# Antibody Fv variants against the ubiquitin-like domain of rabbit FUBI-eS30

A loop threonine, flanked by glycine and proline, marked the centre of the site on the target, the ubiquitin-like domain of the rabbit FUBI-ribosomal protein eS30 fusion protein. All structures and binding outcomes were computed rather than measured.

Target sequence: MQLFVRAQELHTLEVTGRETVAQIKAHVASLEGIAPEDQVVLLAGTPLEDEATLGQCGVEALSTLEVAGRMLGG

Starting Fv, numbered sequentially along each chain: VH: QVQLVQSGAEVKKPGASVKVSCKASGYTFTDFAIHWVRQAPGQGLEWMGYIRPAYGHTKYNEKFKGKATMTSDTSASTAYMELSSLRSDDTAVYYCARSGDDHPGWGYWGQGTTVTVSS VL: DIVMTQSPSTLSASVGDRVTITCKASQSIFNLAAWYQQKPGKAPKLLISDKDTLQSGVPSRFSGSGSGTEFTLTISSLQPDDFATYFCQQLNALPITFGQGTKLEIK

Co-folded model of the target and the binder:
Amino acid sequence: MQLFVRAQELHTLEVTGRETVAQIKAHVASLEGIAPEDQVVLLAGTPLEDEATLGQCGVEALSTLEVAGRMLGG
Amino acid sequence: QVQLVQSGAEVKKPGASVKVSCKASGYTFTDFAIHWVRQAPGQGLEWMGYIRPAYGHTKYNEKFKGKATMTSDTSASTAYMELSSLRSDDTAVYYCARSGDDHPGWGYWGQGTTVTVSS
Amino acid sequence: DIVMTQSPSTLSASVGDRVTITCKASQSIFNLAAWYQQKPGKAPKLLISDKDTLQSGVPSRFSGSGSGTEFTLTISSLQPDDFATYFCQQLNALPITFGQGTKLEIK
């Protein structure tokens, strides 16, 4: 299924729902250079925990995850 | 318009249970978590936990594990919180709340349900 | 758990005053702070999300600032309707936590 991840830019990811939030943070780190420990992933305003799977968080096709945290260069 | 409407005030004896409801309207109920907050008389706000109605996923503040049970009925767009083994220090106002549409801050609150536990 | 410490606990002020309420987090919450106003017998009302984003229908005399561990709520010219209790909140991590509150009273 397709998942949107909004950090500094909007990314489209193909996911199964078995991925953890930590794996999403690692992917964002590779895309934008923000270390995973500087990221907070939110689904509809609620912070998600690293060990939870996307399925456990209720993420569905075309959901958008927001990434907050320390921005590079700021 | 997004609304959260809670059930009415409850008076209970120690050892009883109470189930508070929070009926949502004006949005897709399964898209957002419902948070529960406690406010004891003259005290601040304490987060109790949330439920995500889509799959019934719950997270509890450790302080309230074993005290509170959060459920939902998606066909009625209603979240529930049950408090068990009530004690006098469970006397409080209980709120449900939801985040804003584009912001993590909680823009939508129920009116509160007063639960009074007295012997 | 992230502890949110507000100061002052009580603030006495007059209509027209500029007031500032400070909230300190025990660890970085980046920009994930919110501010609420609560009047007796009423639910909290969201004033500010994301440290400085003013909510629709909230007067422009309210503003927020800060980052990381220190956040402020400022009311530039106090009005009679502003006498209430104010809470900060962090949305960085579970458990979600609030400051202990600041009661703003008429001098």
């Amino acid at each position: 299924m397709q998942l949107f991840v909004r950090a500094q830019e909007l990314h489209t990811l193909e996911v199964t729902g078995r991925e953890t939030v930590a794996q999403i943070k690692a992917h964002v780190a590779s895309l934008e250079g923000i270390a995973p420990e500087d990221q907070v992933v939110l689904l509809a305003g609620t912070p998600l925990e690293d060990e939870a799977t996307l399925g456990q968080c209720g993420v569905e096709a075309l959901s958008t995850l927001e990434v907050a945290g320390r921005m590079l260069g700021g | 318009q997004v609304q959260l409407v809670q059930s009415g005030a409850e008076v209970k004896k120690p050892g009883a249970s109470v189930k508070v409801s929070c009926k949502a309207s004006g949005y897709t109920f399964t898209d957002f978590a419902i948070h529960w907050v406690r406010q004891a008389p003259g005290q601040g706000l304490e987060w109790m936990g949330y439920i995500r109605p889509a799959y019934g996923h719950t997270k509890y503040n450790e302080k309230f594990k074993g005290k509170a049970t959060m459920t939902s009925d998606t066909s009625a767009s209603t979240a529930y919180m049950e408090l068990s083994s009530l004690r006098s220090d469970d006397t409080a106002v209980y709120y449900c709340a939801r985040s804003g549409d584009d912001h993590p801050g909680w823009g939508y609150w129920g009116q509160g349900t007063t639960v009074t536990v007295s012997s | 758990d992230i502890v949110m410490t507000q100061s002052p606990s009580t603030l006495s002020a007059s209509v027209g005053d500029r007031v500032t309420i400070t909230c300190k987090a025990s660890q970085s919450i980046f920009n994930l702070a919110a501010w609420y106003q609560q009047k007796p017998g009423k639910a909290p009302k969201l004033l500010i999300s994301d440290k400085d984003t003013l909510q629709s229908g909230v007067p422009s005399r309210f503003s927020g600032s800060g980052s990381g561990t220190e956040f402020t709520l400022t009311i530039s010219s106090l009005q009679p309707d502003d006498f209430a209790t104010y809470f900060c909140q962090q949305l960085n991590a579970l458990p979600i936590t609030f400051g202990q509150g600041t009661k703003l009273e008429i001098k």

In the starting model, target Thr46 lay against VH His35 and Tyr50. CDR-H2 extended toward target Gln56 to Glu60, while VL Phe30 and Leu32 covered a patch around target Val40. Each step modified the template, meaning the best design up to that point.

## CDR-H2 and the neighbouring loops

Step 1 combined VH tyrosine 55 to histidine, VL leucine 32 to isoleucine and VL alanine 93 to phenylalanine. With these substitutions, the Fv was predicted to bind far more loosely. VH Tyr55 had rested on target Gly58 and Glu60, and VL Leu32 on target Val40 and Ala68. The variant could not be placed reliably, and no single substitution could be blamed.

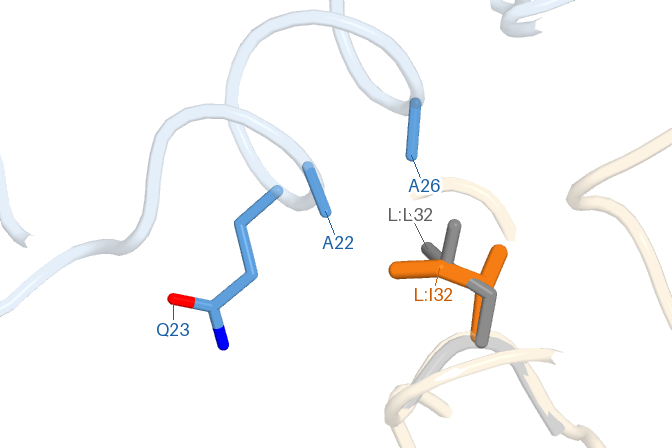
VL leucine 32 to isoleucine near target Ala22, Gln23 and Ala26, with the old binder overlaid on the new pose, the old side chain gray, the new one orange and target residues blue. Only one of the repeated predictions is pictured each time, with dashes for its possible hydrogen bonds; the discussion ignores those that don't recur across predictions.

Step 2 paired VH tyrosine 55 to arginine with VH proline 104 to serine, and the modelled variant bound far less tightly than the template. The proline had lain against target Gly45. Serine may have loosened CDR-H3, although no dependable structure was available to show this.

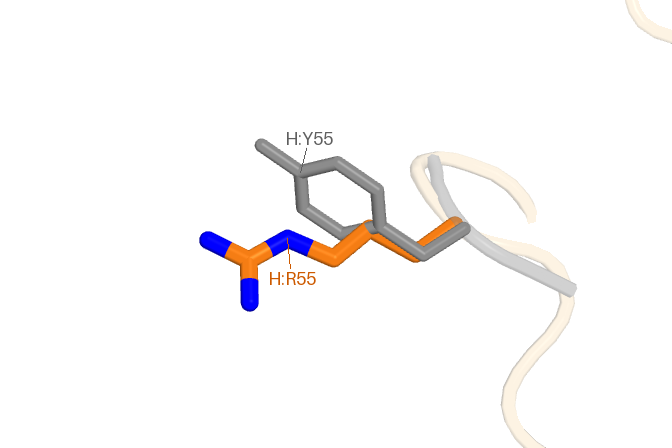
VH tyrosine 55 to arginine, with no target residue near enough to draw.

In step 3, VH arginine 52 to asparagine, tyrosine 55 to glycine and proline 104 to serine made the Fv a much weaker predicted binder. VH Arg52 had contacted target Leu43 and hydrogen-bonded to the Cys57 backbone. Asparagine probably lacked that reach, but its effect was not isolated.

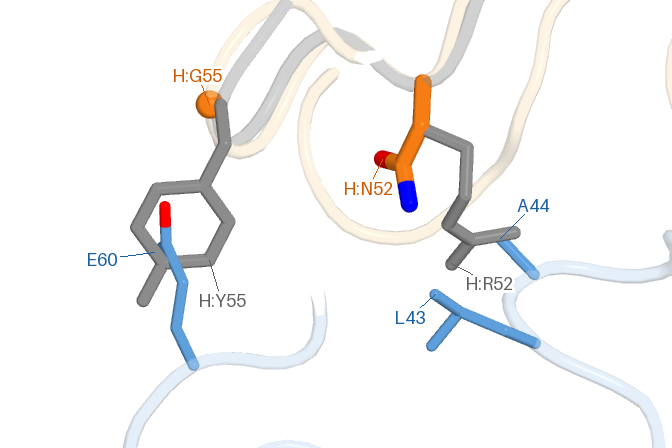
VH arginine 52 to asparagine and tyrosine 55 to glycine, with target Leu43, Ala44 and Glu60.

## The VL side and the rim

Applied to the template in step 4, VL asparagine 92 to tyrosine strongly disfavored predicted binding. The asparagine had only grazed target Val40 and Pro47. The variant's pose was uncertain, but so large a loss at so light a contact suggested that the ring was hard to accommodate.

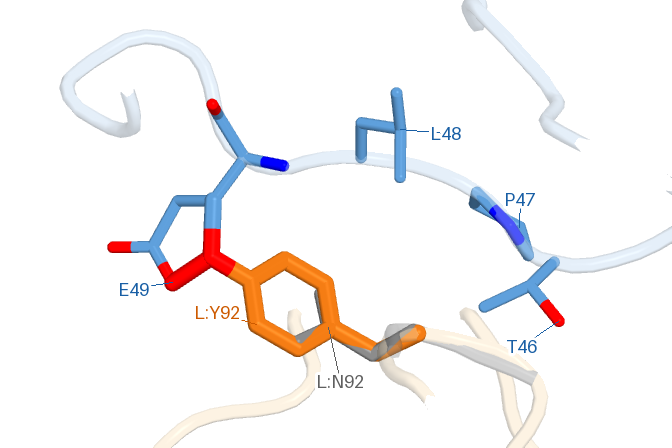
VL asparagine 92 to tyrosine, with target Thr46, Pro47, Leu48 and Glu49.

Step 5 introduced VH aspartate 31 to tyrosine, VH lysine 59 to asparagine and VL asparagine 31 to leucine, and the computed interaction lost strength. Both residues numbered 31 had been peripheral, whereas VH Lys59 had formed a salt bridge with target Glu49. Removing that charge pair was a plausible but unproven cause.

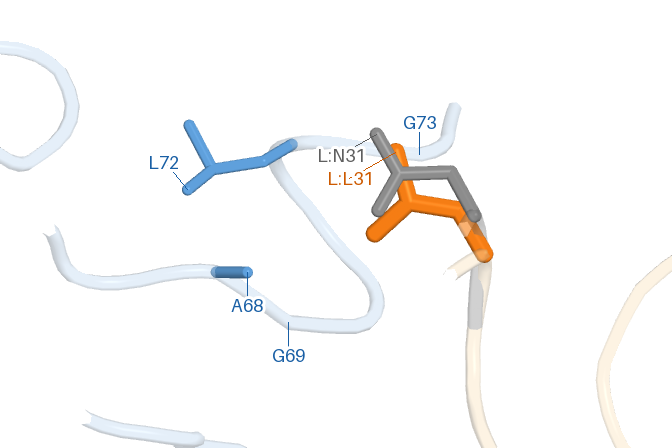
VL asparagine 31 to leucine, with target Ala68, Gly69, Leu72 and Gly73.

## The VH loops

Step 6 changed VH proline 104 to glutamine, and the predicted effect on binding was neutral. Packing at this position moved from target Gly45 to Leu42. VH His35 switched its hydrogen bond from target Thr46 to the Gly45 backbone, while VH Ala33 and Arg52 gained bonds to the target's Ala44 backbone and Thr46, respectively. VH Phe32 and His57 lost their packing. The gains and losses apparently balanced, and proline was kept.

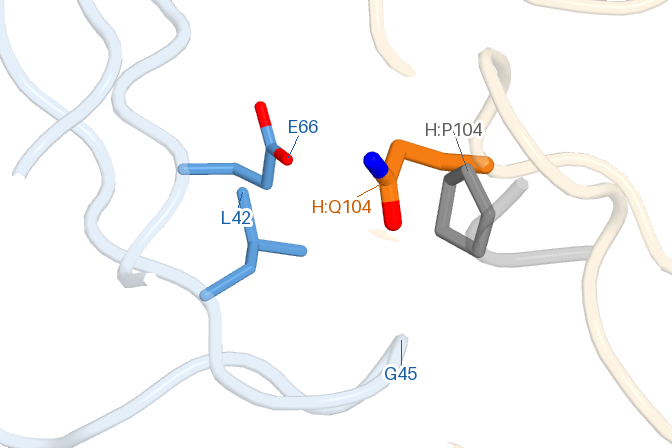
VH proline 104 to glutamine, with target Leu42, Gly45 and Glu66.

With VH histidine 57 to threonine and proline 104 to isoleucine in step 7, the Fv was expected to bind far more loosely. The histidine had leaned on target Gln56 and hydrogen-bonded to its backbone. No trustworthy pose emerged to distinguish the loss of these contacts from a poor fit of the branched isoleucine.

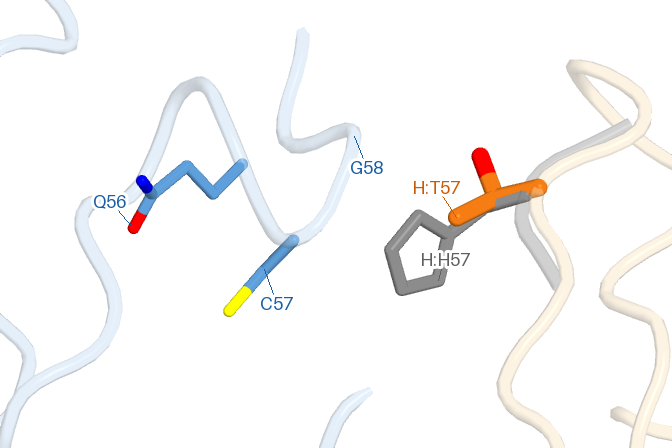
VH histidine 57 to threonine, with target Gln56, Cys57 and Gly58.

The step 8 variant, VH aspartate 31 to methionine, was predicted to bind more tightly and became the template. Both side chains only brushed target Ala44, so the contacts did not explain the gain. Removing a negative charge in the vicinity of target Glu60 may have helped.

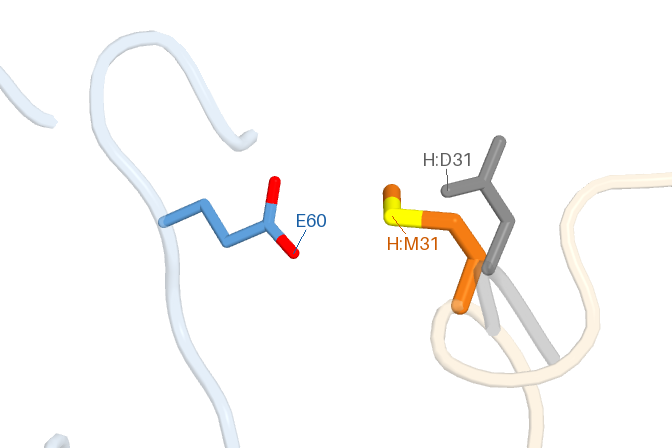
VH aspartate 31 to methionine, with target Glu60.

Step 9 repeated VH tyrosine 55 to arginine and proline 104 to serine on this template, leaving the Fv a much weaker binder in the model. The replaced rings had covered target Gly58 and Gly45, and their successors could not be located with confidence. VH Met31 did not rescue the pair.

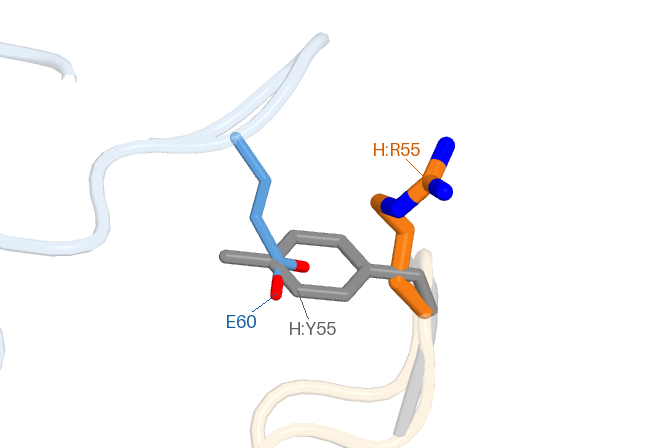
VH tyrosine 55 to arginine, with target Glu60.

## The patch around target Val40

In step 10, VH methionine 31 to leucine, VL leucine 32 to lysine and VL asparagine 92 to isoleucine together strongly disfavored modelled binding. VL Leu32 had sat on target Val40 and Ala68. A charged lysine would be expected to suit that nonpolar surface poorly, though the other substitutions may have contributed.

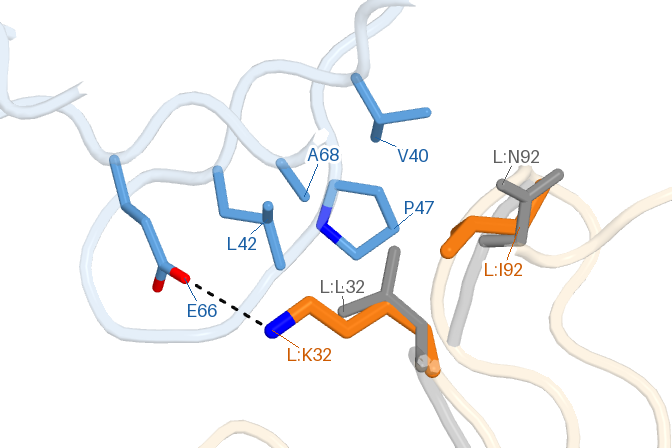
VL leucine 32 to lysine and asparagine 92 to isoleucine, with target Val40, Leu42, Pro47 and Ala68.

Step 11 joined VH proline 104 to leucine with VL asparagine 92 to tyrosine, and the predicted interaction lost much of its strength. The original residues had bordered target Gly45 and Pro47, respectively, and the new contacts were unresolved. The tyrosine had been damaging alone in step 4 and could have accounted for this result.

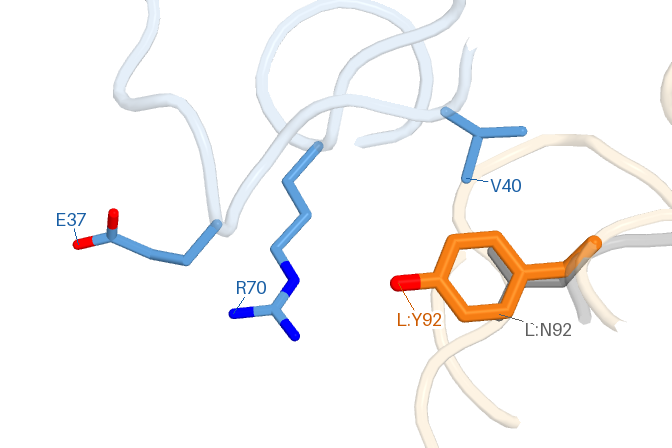
VL asparagine 92 to tyrosine, with target Glu37, Val40 and Arg70.

## CDR-H2 and target Gln56 to Glu60

Step 12 comprised VH methionine 31 to aspartate, arginine 52 to asparagine and tyrosine 55 to glycine, a set computed to be strongly destabilizing for binding. It reversed step 8 and removed the side chains that had met target Leu43 and Gly58. The shorter replacements probably left that surface poorly covered.

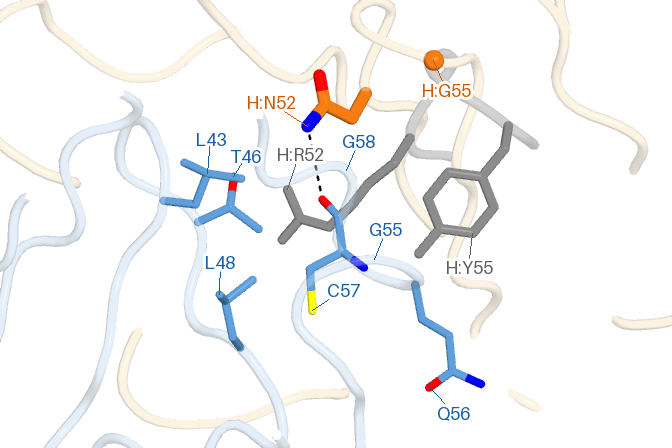
VH arginine 52 to asparagine and tyrosine 55 to glycine, with target Leu43, Thr46, Cys57 and Gly58.

With VH tyrosine 55 to arginine and histidine 57 to threonine in step 13, the Fv was predicted to bind far more tightly, and both were carried forward. VH Arg55 lay along target Glu60, formed a salt bridge with it and hydrogen-bonded to the Val59 backbone. VH Thr57 took over the tyrosine's contact with target Gly58, replacing a histidine that by then scarcely reached Gln56. VH Lys59 lost its packing against target Glu49.

Each substitution had appeared earlier in much weaker predicted binders, always alongside a replacement of VH Pro104. Either those replacements had caused the losses, or the arginine and threonine worked best together.

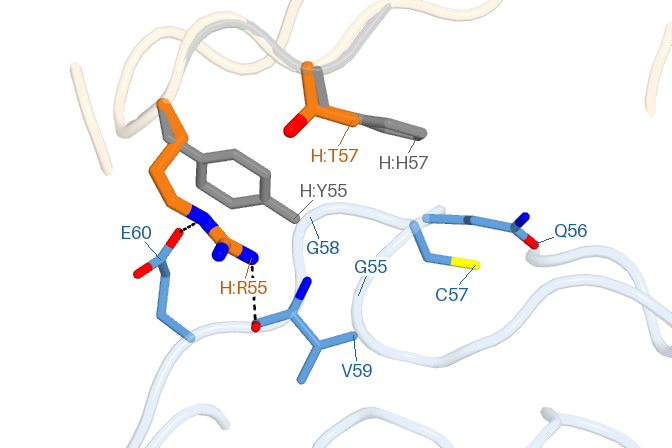
VH tyrosine 55 to arginine and histidine 57 to threonine, with target Gly55 through Glu60.

## Around the central target loop

The step 14 variant, VL alanine 93 to serine, had about the same predicted affinity as the template and was not adopted. Either residue made only glancing contact with target Pro47, so the hydroxyl seemed to add little. VH Arg55 lost its hydrogen bond to target Val59 at no evident cost.

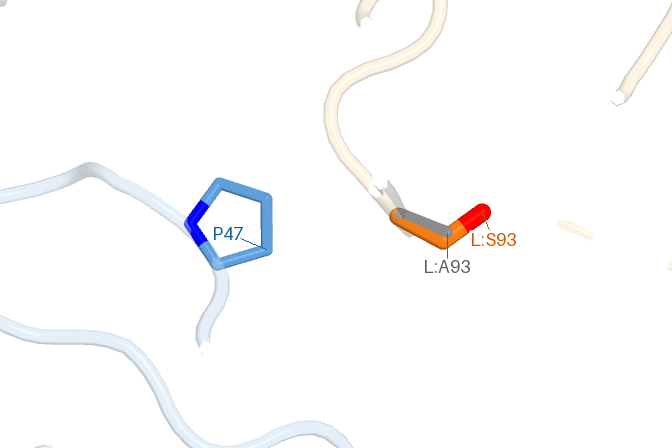
VL alanine 93 to serine, with target Pro47.

In step 15, VH tyrosine 50 to histidine and VL leucine 94 to glutamine rendered the modelled Fv much weaker at binding. The tyrosine had pressed against target Thr46 and the leucine against Glu49. A smaller ring and a polar amide may have eroded this packing, but the resulting pose was too uncertain to tell.

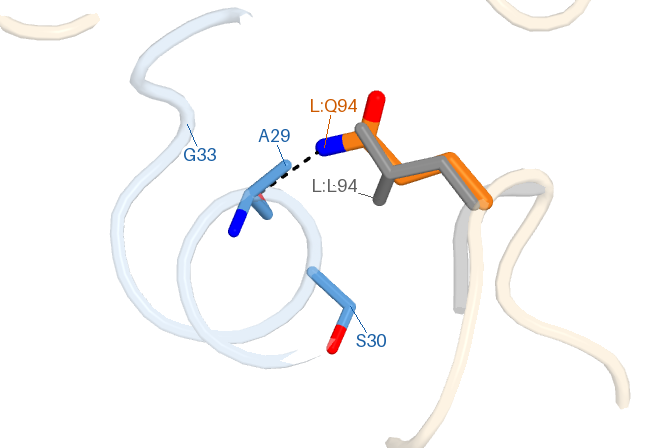
VL leucine 94 to glutamine, with target Ala29, Ser30 and Gly33.

Applied together in step 16, VH histidine 35 to glutamine, alanine 54 to asparagine and serine 99 to histidine strongly disfavored computed binding. VH His35 had hydrogen-bonded to target Thr46 and VH Ser99 to the target Ala44 backbone, while VH Ala54 had been marginal. Such bonds depend on close geometry, which the new side chains probably disturbed.

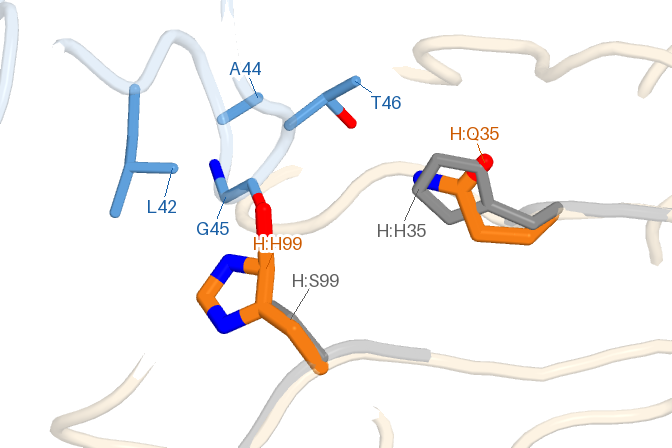
VH serine 99 to histidine and histidine 35 to glutamine, with target Leu42, Ala44, Gly45 and Thr46.

After VH phenylalanine 32 to aspartate in step 17, the predicted interaction roughly kept its strength, and the template was unchanged. The ring had rested on target Ala44, which the aspartate hardly reached. That packing therefore appeared dispensable.

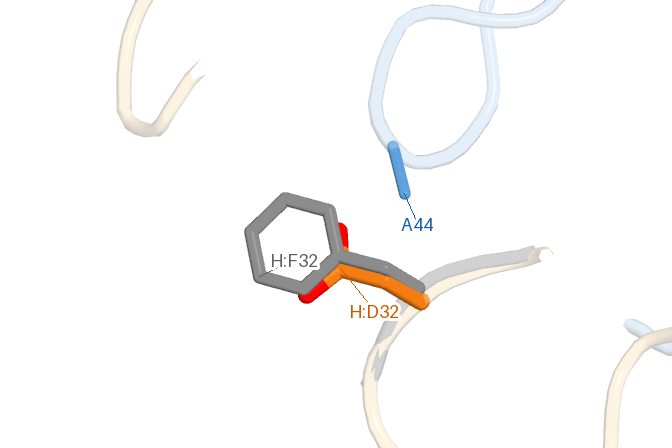
VH phenylalanine 32 to aspartate, with target Ala44.

Step 18 changed VH arginine 52 to tyrosine, which was predicted to destabilize the complex severely. In the template, the arginine lay against target Leu43 and hydrogen-bonded to its backbone. No reliable pose was obtained, but a rigid ring presumably could not reproduce the reach of this flexible donor.

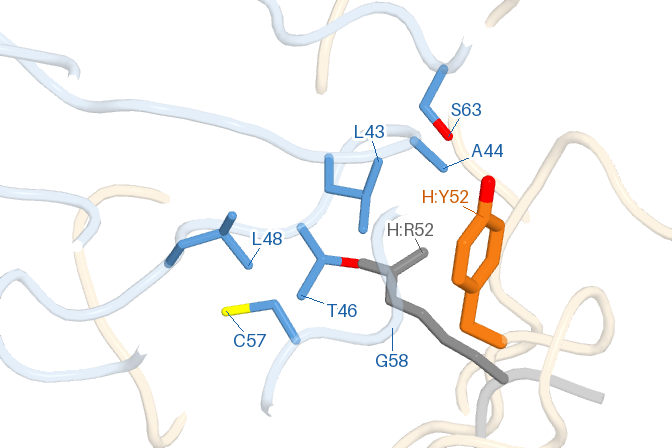
VH arginine 52 to tyrosine, with target Leu43, Ala44, Thr46 and Cys57.

With VH alanine 33 to proline, VL alanine 93 to serine and VL isoleucine 96 to leucine in step 19, the Fv was predicted to bind more tightly, and all three were retained. VL Leu96 settled against target Pro47, whereas isoleucine had made no consistent contact. VH Pro33 only skimmed target Ala44 and Thr46, and VH Arg55 lost its bond to target Val59. Since the serine alone had been neutral, the new nonpolar packing or a stiffer CDR-H1 seemed likelier causes, though neither was isolated.

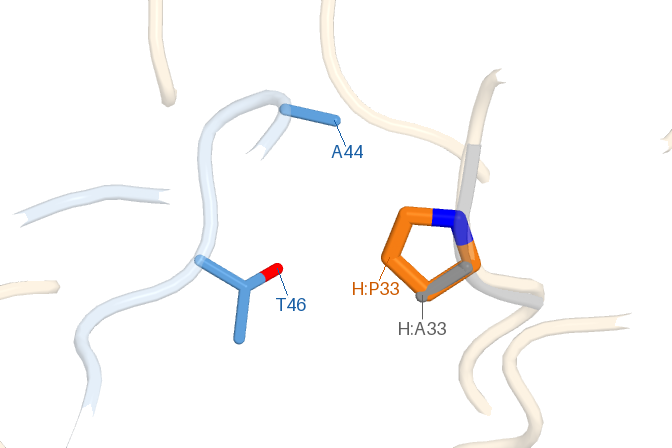
VH alanine 33 to proline, with target Ala44 and Thr46.

## The whole interface

The step 19 variant was the best overall, with far stronger predicted binding than the starting Fv. It carried the new residues VH Met31, Pro33, Arg55 and Thr57, and VL Ser93 and Leu96.

Final sequence: VH: QVQLVQSGAEVKKPGASVKVSCKASGYTFTMFPIHWVRQAPGQGLEWMGYIRPARGTTKYNEKFKGKATMTSDTSASTAYMELSSLRSDDTAVYYCARSGDDHPGWGYWGQGTTVTVSS VL: DIVMTQSPSTLSASVGDRVTITCKASQSIFNLAAWYQQKPGKAPKLLISDKDTLQSGVPSRFSGSGSGTEFTLTISSLQPDDFATYFCQQLNSLPLTFGQGTKLEIK

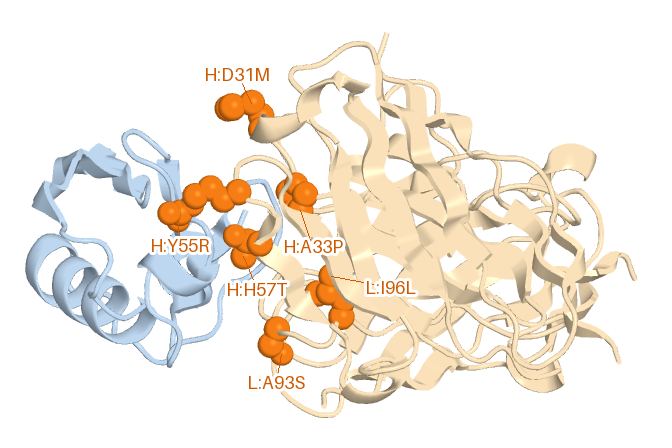
The final complex, with the target pale blue, the binder pale orange and side chains that differ from the start as orange spheres.

The predictions favored a close fit around target Leu43 to Pro47, with hydrogen bonds from VH His35, Arg52 and the small Ser99, an aromatic ring at VH 50 and a leucine at VL 96. They favored positive side chains opposite the target's acids: VH Lys59 at Glu49, and VH Arg55, accompanied by the compact Thr57, at Glu60. Nonpolar VL Phe30 and Leu32 covered the target's Val40 patch, and methionine was preferred to aspartate at VH 31.

The models tolerated aspartate at VH 32, serine at VL 93 and glutamine at VH 104. The clearest substitutions to avoid were tyrosine at VH 52 or VL 92. Serine, isoleucine or leucine at VH 104 and replacements of VL Leu32 also accompanied large predicted losses, although these were tested only in combination.